# Tuning a minibinder against a Deinococcus nucleoside monophosphate kinase

The starting design is a 63-residue minibinder whose two helices, joined by a loop, lie against a strand and neighbouring helices of a nucleoside monophosphate kinase from Deinococcus.

Target sequence: MPQPQLIALIGPPCSGKGTLARRLKDHVGAQHVETGALLREEAERNPDLARQLEAGEIIGDEGLERLLGQHLQEAWDNGRNVILDGTPRRVSQLHLLMSGPYGQAGRLRVLALDVPPDVVRARALSRGEGRADDTEEGIERRLDVYQNETQPVLTDPGLRQMPFSLLSGLLSPEELYALAVQTLKVWGDGT

Starting design: MDKIEIVEDIIKEAIKLFHKIFRERPFSGDYEVMREISERYNELVKELLKILKELKKEEEKKR

Residues numbered up to 63 here are the binder's, and those above 100 are the target's. On helix 1, Ile11 and Ile15 rest against the target helix around Gln182, while Phe18 and Phe22 meet the strand at Ser165 and Phe164. Helix 2 runs from Asp114, which pairs with Arg35, past Leu166 to Leu179.

Every structure and binding outcome here is computed rather than measured. Each variant is built on, and compared with, the best so far, called the working design.

1. Does I6K/M34L/K53L enhance binding? Met34 on helix 2 sits against Leu154, Phe164 and Leu166, while Ile6 on helix 1 and Lys53 on helix 2 have no lasting target contact. Prediction: Yes, it enhances binding and becomes the working design. Leu34 keeps the same hydrophobic partners, Leu53 reaches Glu174 and Glu175, and Glu8 gains a hydrogen bond to Gln182. The longer interface may help, though no substitution can be credited alone.

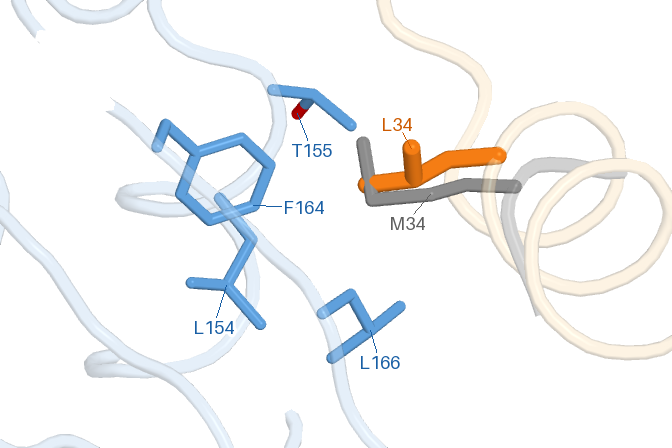
M34L, with the old side chain gray, the new one orange, and target residues Leu154, Thr155, Phe164 and Leu166 blue. In every panel, a dashed line is a polar contact in that particular model; the text goes by what most predictions agree on, which may be fewer bonds.

2. Could H19E/P26G cost the binder some of its grip? His19 on helix 1 hydrogen-bonds to the Phe164 backbone, and Pro26 in the loop grazes Arg160. Prediction: Yes, the grip loosens sharply. Glu19 bonds to Trp187 instead, Gly26 has no steady partner, and the Arg25 backbone loses its bond to Arg160. Glycine may leave the loop too flexible, but either substitution could contribute.

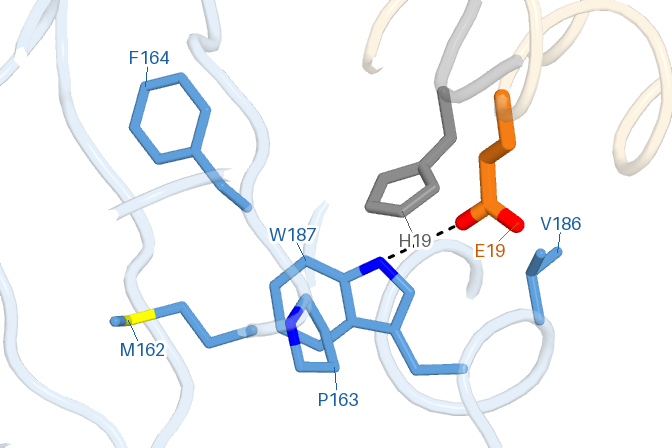
H19E beside target residues Phe164, Val186 and Trp187.

3. Would you keep Y41F or drop it? Tyr41 on helix 2 only brushes Leu166, Leu167, Leu179 and Thr183. Prediction: Keep it; binding improves, so it joins the working design. Phe41 settles against Leu179. This largely hydrophobic patch probably suits the ring better without its polar hydroxyl.

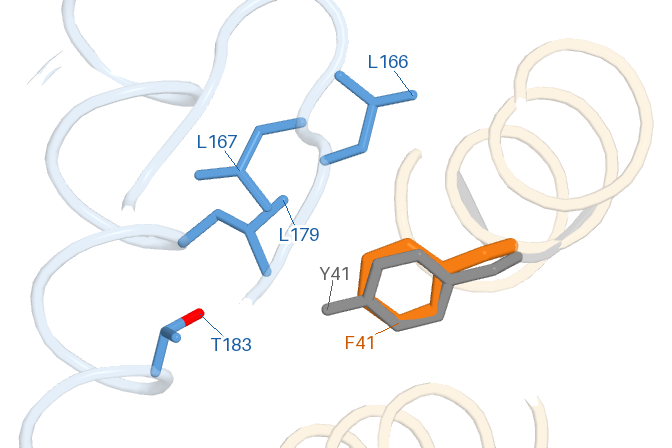
Y41F with target residues Leu166, Leu167, Leu179 and Thr183.

4. Is R35A/L53Q an upgrade over the working design? Early in helix 2, Arg35 forms a salt bridge with Asp114, and farther along Leu53 lies against Glu174 and Glu175. Prediction: No, it's a large downgrade. The variant cannot be placed reliably on the target, so its contacts are unknown. It may weaken two widely spaced anchors at once.

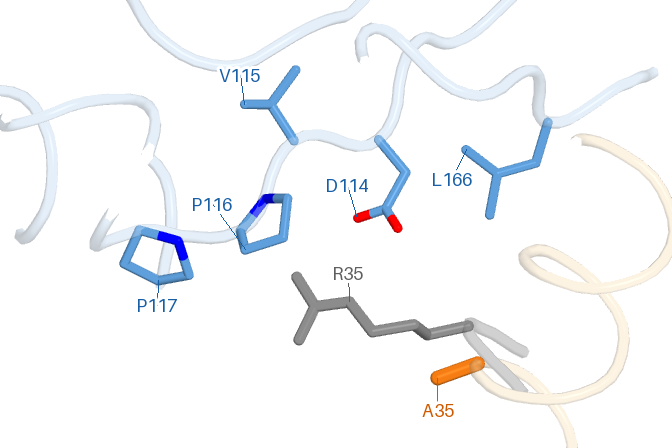
R35A laid onto the earlier design's pose, near target residues Asp114, Val115 and Leu166.

5. Does F18N/F22Q/L53H enhance binding? Phe18 skims Ser165 and Leu166, Phe22 rests on Phe164, and Leu53 meets Glu174 and Glu175. Prediction: No, it reduces binding. Asn18 and His53 make no lasting contact, and Gln22 only grazes Arg160. Polar side chains probably cover these surfaces less well, though their separate effects are unresolved.

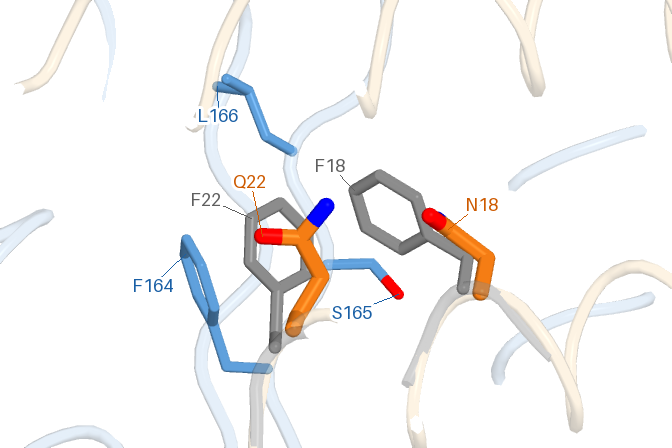
F18N/F22Q opposite target residues Phe164, Ser165 and Leu166.

6. Could E8M cost the binder some of its grip? Glu8 on helix 1 lies against Gln182 and hydrogen-bonds to it. Prediction: Yes, the grip loosens greatly. Met8 finds no steady partner and Ile15 leaves Leu179, although Lys12 gains a salt bridge with Asp189. Methionine is a poor hydrogen-bond acceptor, and the lost bond may help seat helix 1.

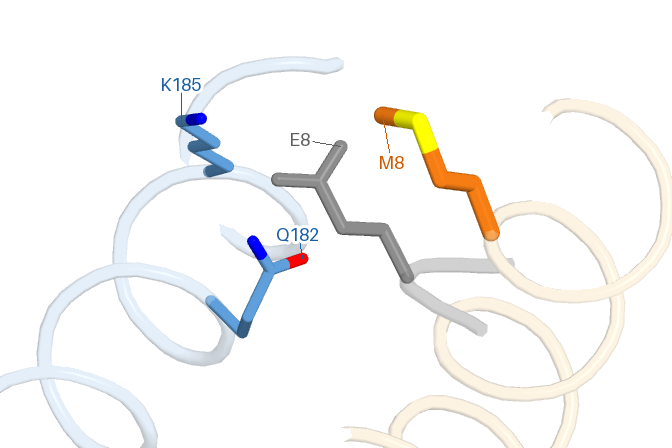
E8M near target residues Gln182 and Lys185.

7. Would you keep R35F/S38A/L49I or drop it? Along helix 2, Arg35 pairs with Asp114, Ser38 bonds to the Leu166 backbone, and Leu49 nestles among Leu171, Glu175, Ala178 and Leu179. Prediction: Drop it; binding suffers badly. No dependable arrangement of the complex emerges. This second setback without Arg35 suggests that its salt bridge matters, but neither variant changes it alone.

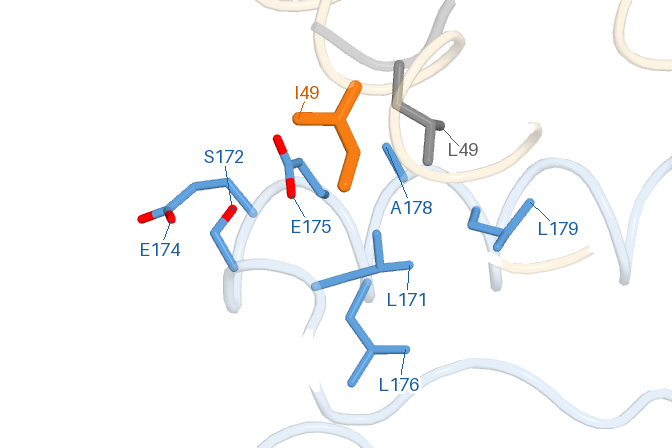
L49I laid onto the earlier design's pose, among target residues Leu171, Glu175, Ala178 and Leu179.

8. Is L53Y an upgrade over the working design? Leu53 touches Glu174 and Glu175 at the edge of the interface. Prediction: No, it's a downgrade. Tyr53 holds no steady contact, and Glu8 loses Gln182. Leucine may fit the glutamates' carbon chains in a way the larger, flat ring cannot.

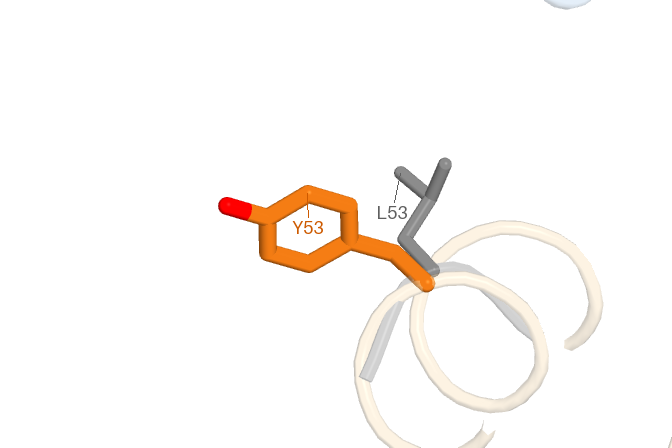
L53Y with the old binder laid onto the new pose and no target residue close enough to draw.

9. Does H19E/F27E enhance binding? His19 bonds to the Phe164 backbone, while Phe27 in the loop just brushes Arg160. Prediction: Yes, it enhances binding, and both substitutions enter the working design. Glu19 hydrogen-bonds to Ser165 and Trp187, and the Glu27 backbone bonds to Arg160, whose positive charge may also favor an acidic neighbour. H19E appeared in variant 2 as well, so the accompanying loop substitution probably separates the two outcomes.

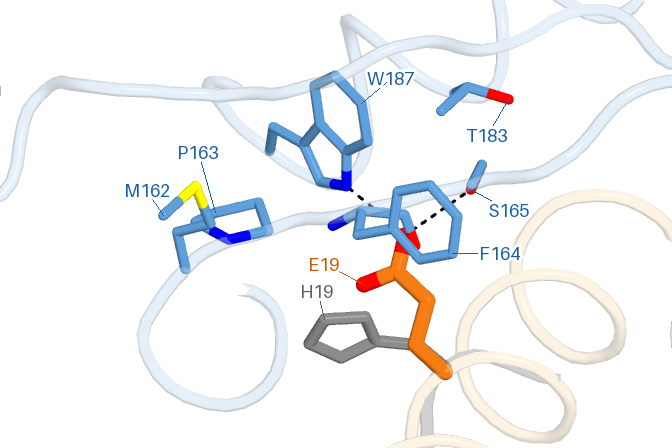
H19E with target residues Phe164, Ser165, Thr183 and Trp187.

10. Could L49V cost the binder some of its grip? Leu49 contacts Leu171, Glu175, Ala178 and Leu179. Prediction: No, the grip stays about as before, and the working design keeps leucine. The shorter Val49 retains Glu175 and Leu179, while Lys50 comes against Glu175, perhaps offsetting the lost reach.

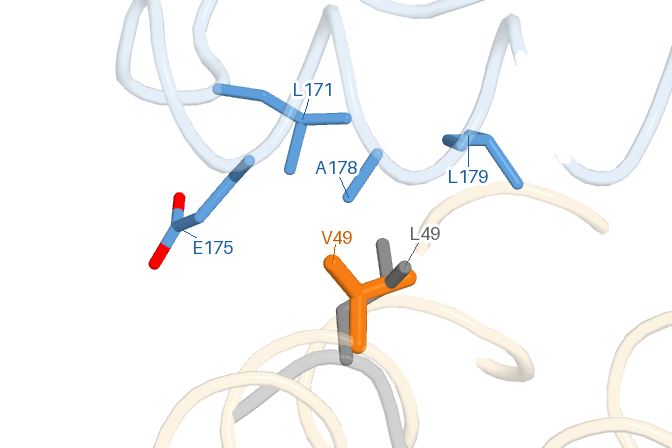
L49V among target residues Leu171, Glu175, Ala178 and Leu179.

11. Would you keep G29M/L49V or drop it? Gly29 in the loop lightly touches Thr155, and Leu49 occupies the patch between Leu171 and Leu179. Prediction: Drop it; binding suffers heavily. Met29 still only grazes Thr155 and Val49 sits as before, but Phe22 loses Arg160 and Phe41 loses Leu179. Since L49V alone is about neutral, G29M is the likely cause, perhaps because the turn needs a backbone shape that favors glycine.

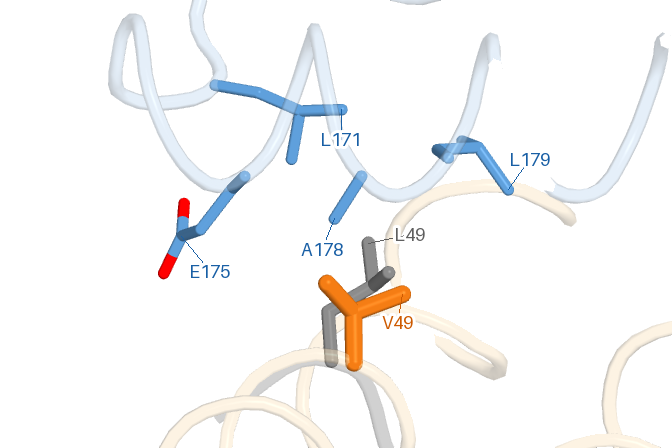
L49V facing target residues Leu171, Glu175, Ala178 and Leu179.

12. Is S38A/K46R/K62R an upgrade over the working design? On helix 2, Ser38 bonds to the Leu166 backbone, Lys46 leans on Leu171, and Lys62 has no regular partner. Prediction: No, it's a sideways move, and it is not carried forward. Ala38 loses the bond but still touches Leu166, Arg46 keeps Leu171, and Arg62 stays free. The serine's bond seems dispensable in this combination.

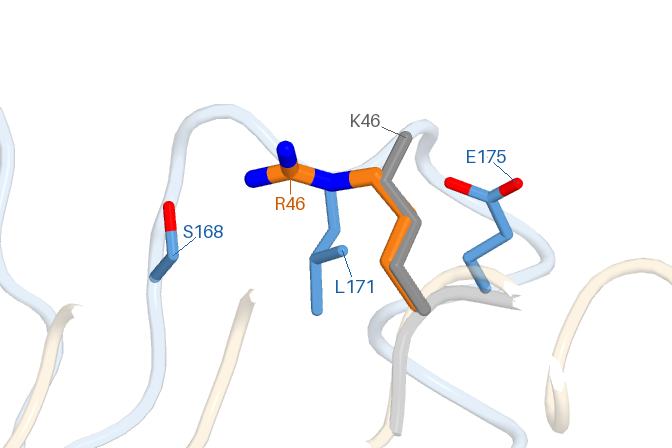
K46R beside target residues Ser168, Leu171 and Glu175.

13. Does I11P/F41L/L53K enhance binding? Ile11 rests on Gln182, Phe41 on Leu179, and Leu53 on Glu174 and Glu175. Prediction: No, it greatly reduces binding. All three positions lose steady contact, and Glu8 lets go of Gln182. Proline may distort helix 1, but lost packing on helix 2 could matter too.

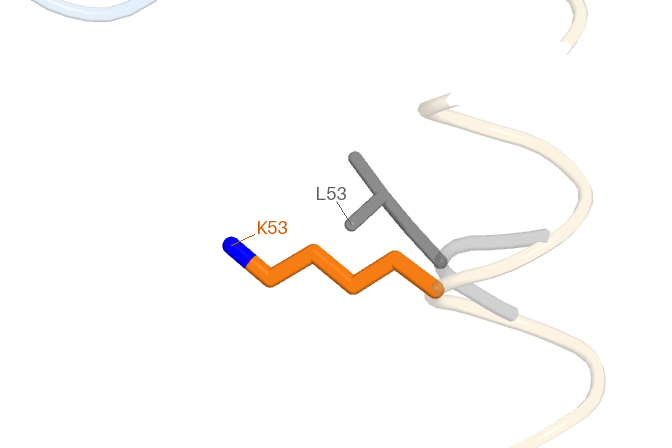
L53K with the old binder laid onto the new pose and no target residue near enough to show.

14. Could K46R alone cost the binder some of its grip? Lys46 lies against Leu171 in a target loop. Prediction: Yes, the grip loosens. Arg46 keeps Leu171 and even adds a salt bridge with Glu175, so the contacts do not explain the loss, which is absent when K46R is part of variant 12.

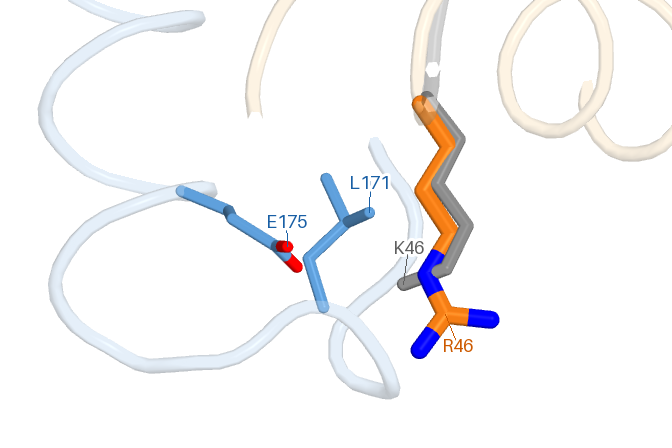
K46R with target residues Leu171 and Glu175.

15. Would you keep Y31F or drop it? Tyr31, near the start of helix 2, hydrogen-bonds to Asp114 and covers Gln151, Leu154 and Thr155. Prediction: Either way; binding hardly shifts, and tyrosine stays in the working design. Phe31 keeps the packing without the bond, suggesting that the hydroxyl adds little.

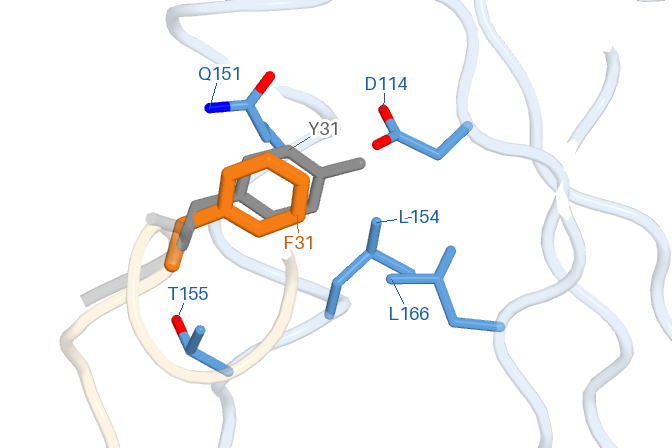
Y31F among target residues Asp114, Gln151, Leu154 and Thr155.

16. Is L52K an upgrade over the working design? Leu52 on helix 2 has no lasting contact with the target. Prediction: No, it's a downgrade. Lys52 brings a positive charge close to Lys185, while Glu8 loses Gln182 and Ile15 loses Leu179. Repulsion, or poorer packing between the binder's helices, may shift helix 1.

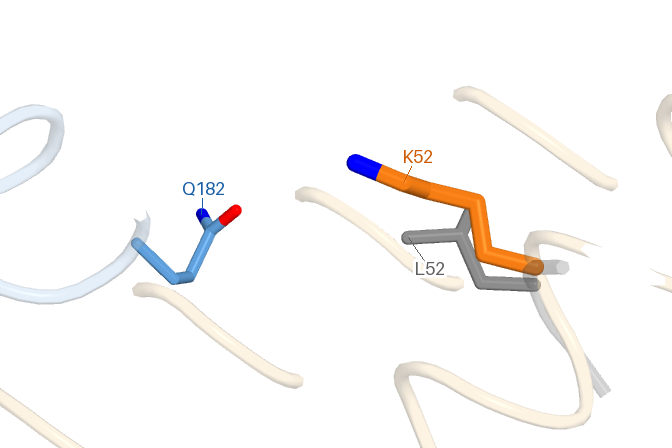
L52K near target residue Gln182, with the old binder laid onto the new pose.

17. Does I15M/S28T enhance binding? Ile15 fits among Leu179, Gln182, Thr183 and Val186, while Ser28 in the loop skims Thr155, Pro157 and Arg160. Prediction: No, it reduces binding. Thr28 gains a hydrogen bond to Arg160, but Met15 misses Leu179 and Glu8 loses Gln182. Branched isoleucine may fit better than flexible methionine, although the loop substitution could share the blame.

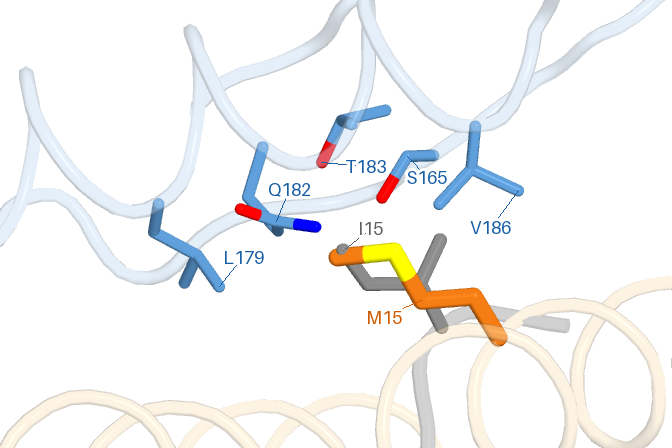
I15M against target residues Leu179, Gln182, Thr183 and Val186.

The best design overall is variant 9, which carries I6K/H19E/F27E/M34L/Y41F/K53L. It is predicted to bind far better than the start, with a confidently modelled interface.

Final design: MDKIEKVEDIIKEAIKLFEKIFRERPESGDYEVLREISERFNELVKELLKILLELKKEEEKKR

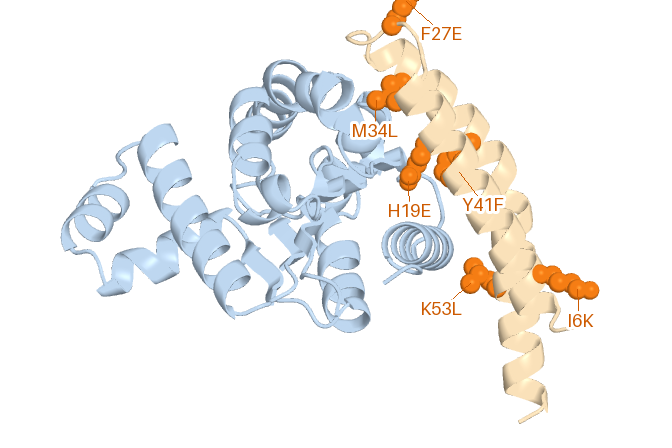
The final complex, with the target pale blue, the binder pale orange and the side chains that differ from the start as orange spheres.

For this target, the predictions favor hydrophobic packing across both binder helices: Ile15 and Phe41 against Leu179, Phe22 and Leu34 around Phe164, and leucine at position 53 against Glu174 and Glu175. Position 31 accepts tyrosine or phenylalanine, and position 49 leucine or valine.

Around that packing, they favor matched polar partners: Glu8 with Gln182 and, on the evidence of combined substitutions, Arg35 with Asp114, Glu19 with Ser165 and Trp187, and a loop backbone that reaches Arg160.

They argue against methionine at position 8, tyrosine at 41 or 53, lysine at 52 and K46R alone. Less directly, they also warn against replacing Pro26 or Gly29, putting proline at position 11, and swapping Phe18 and Phe22 for polar residues.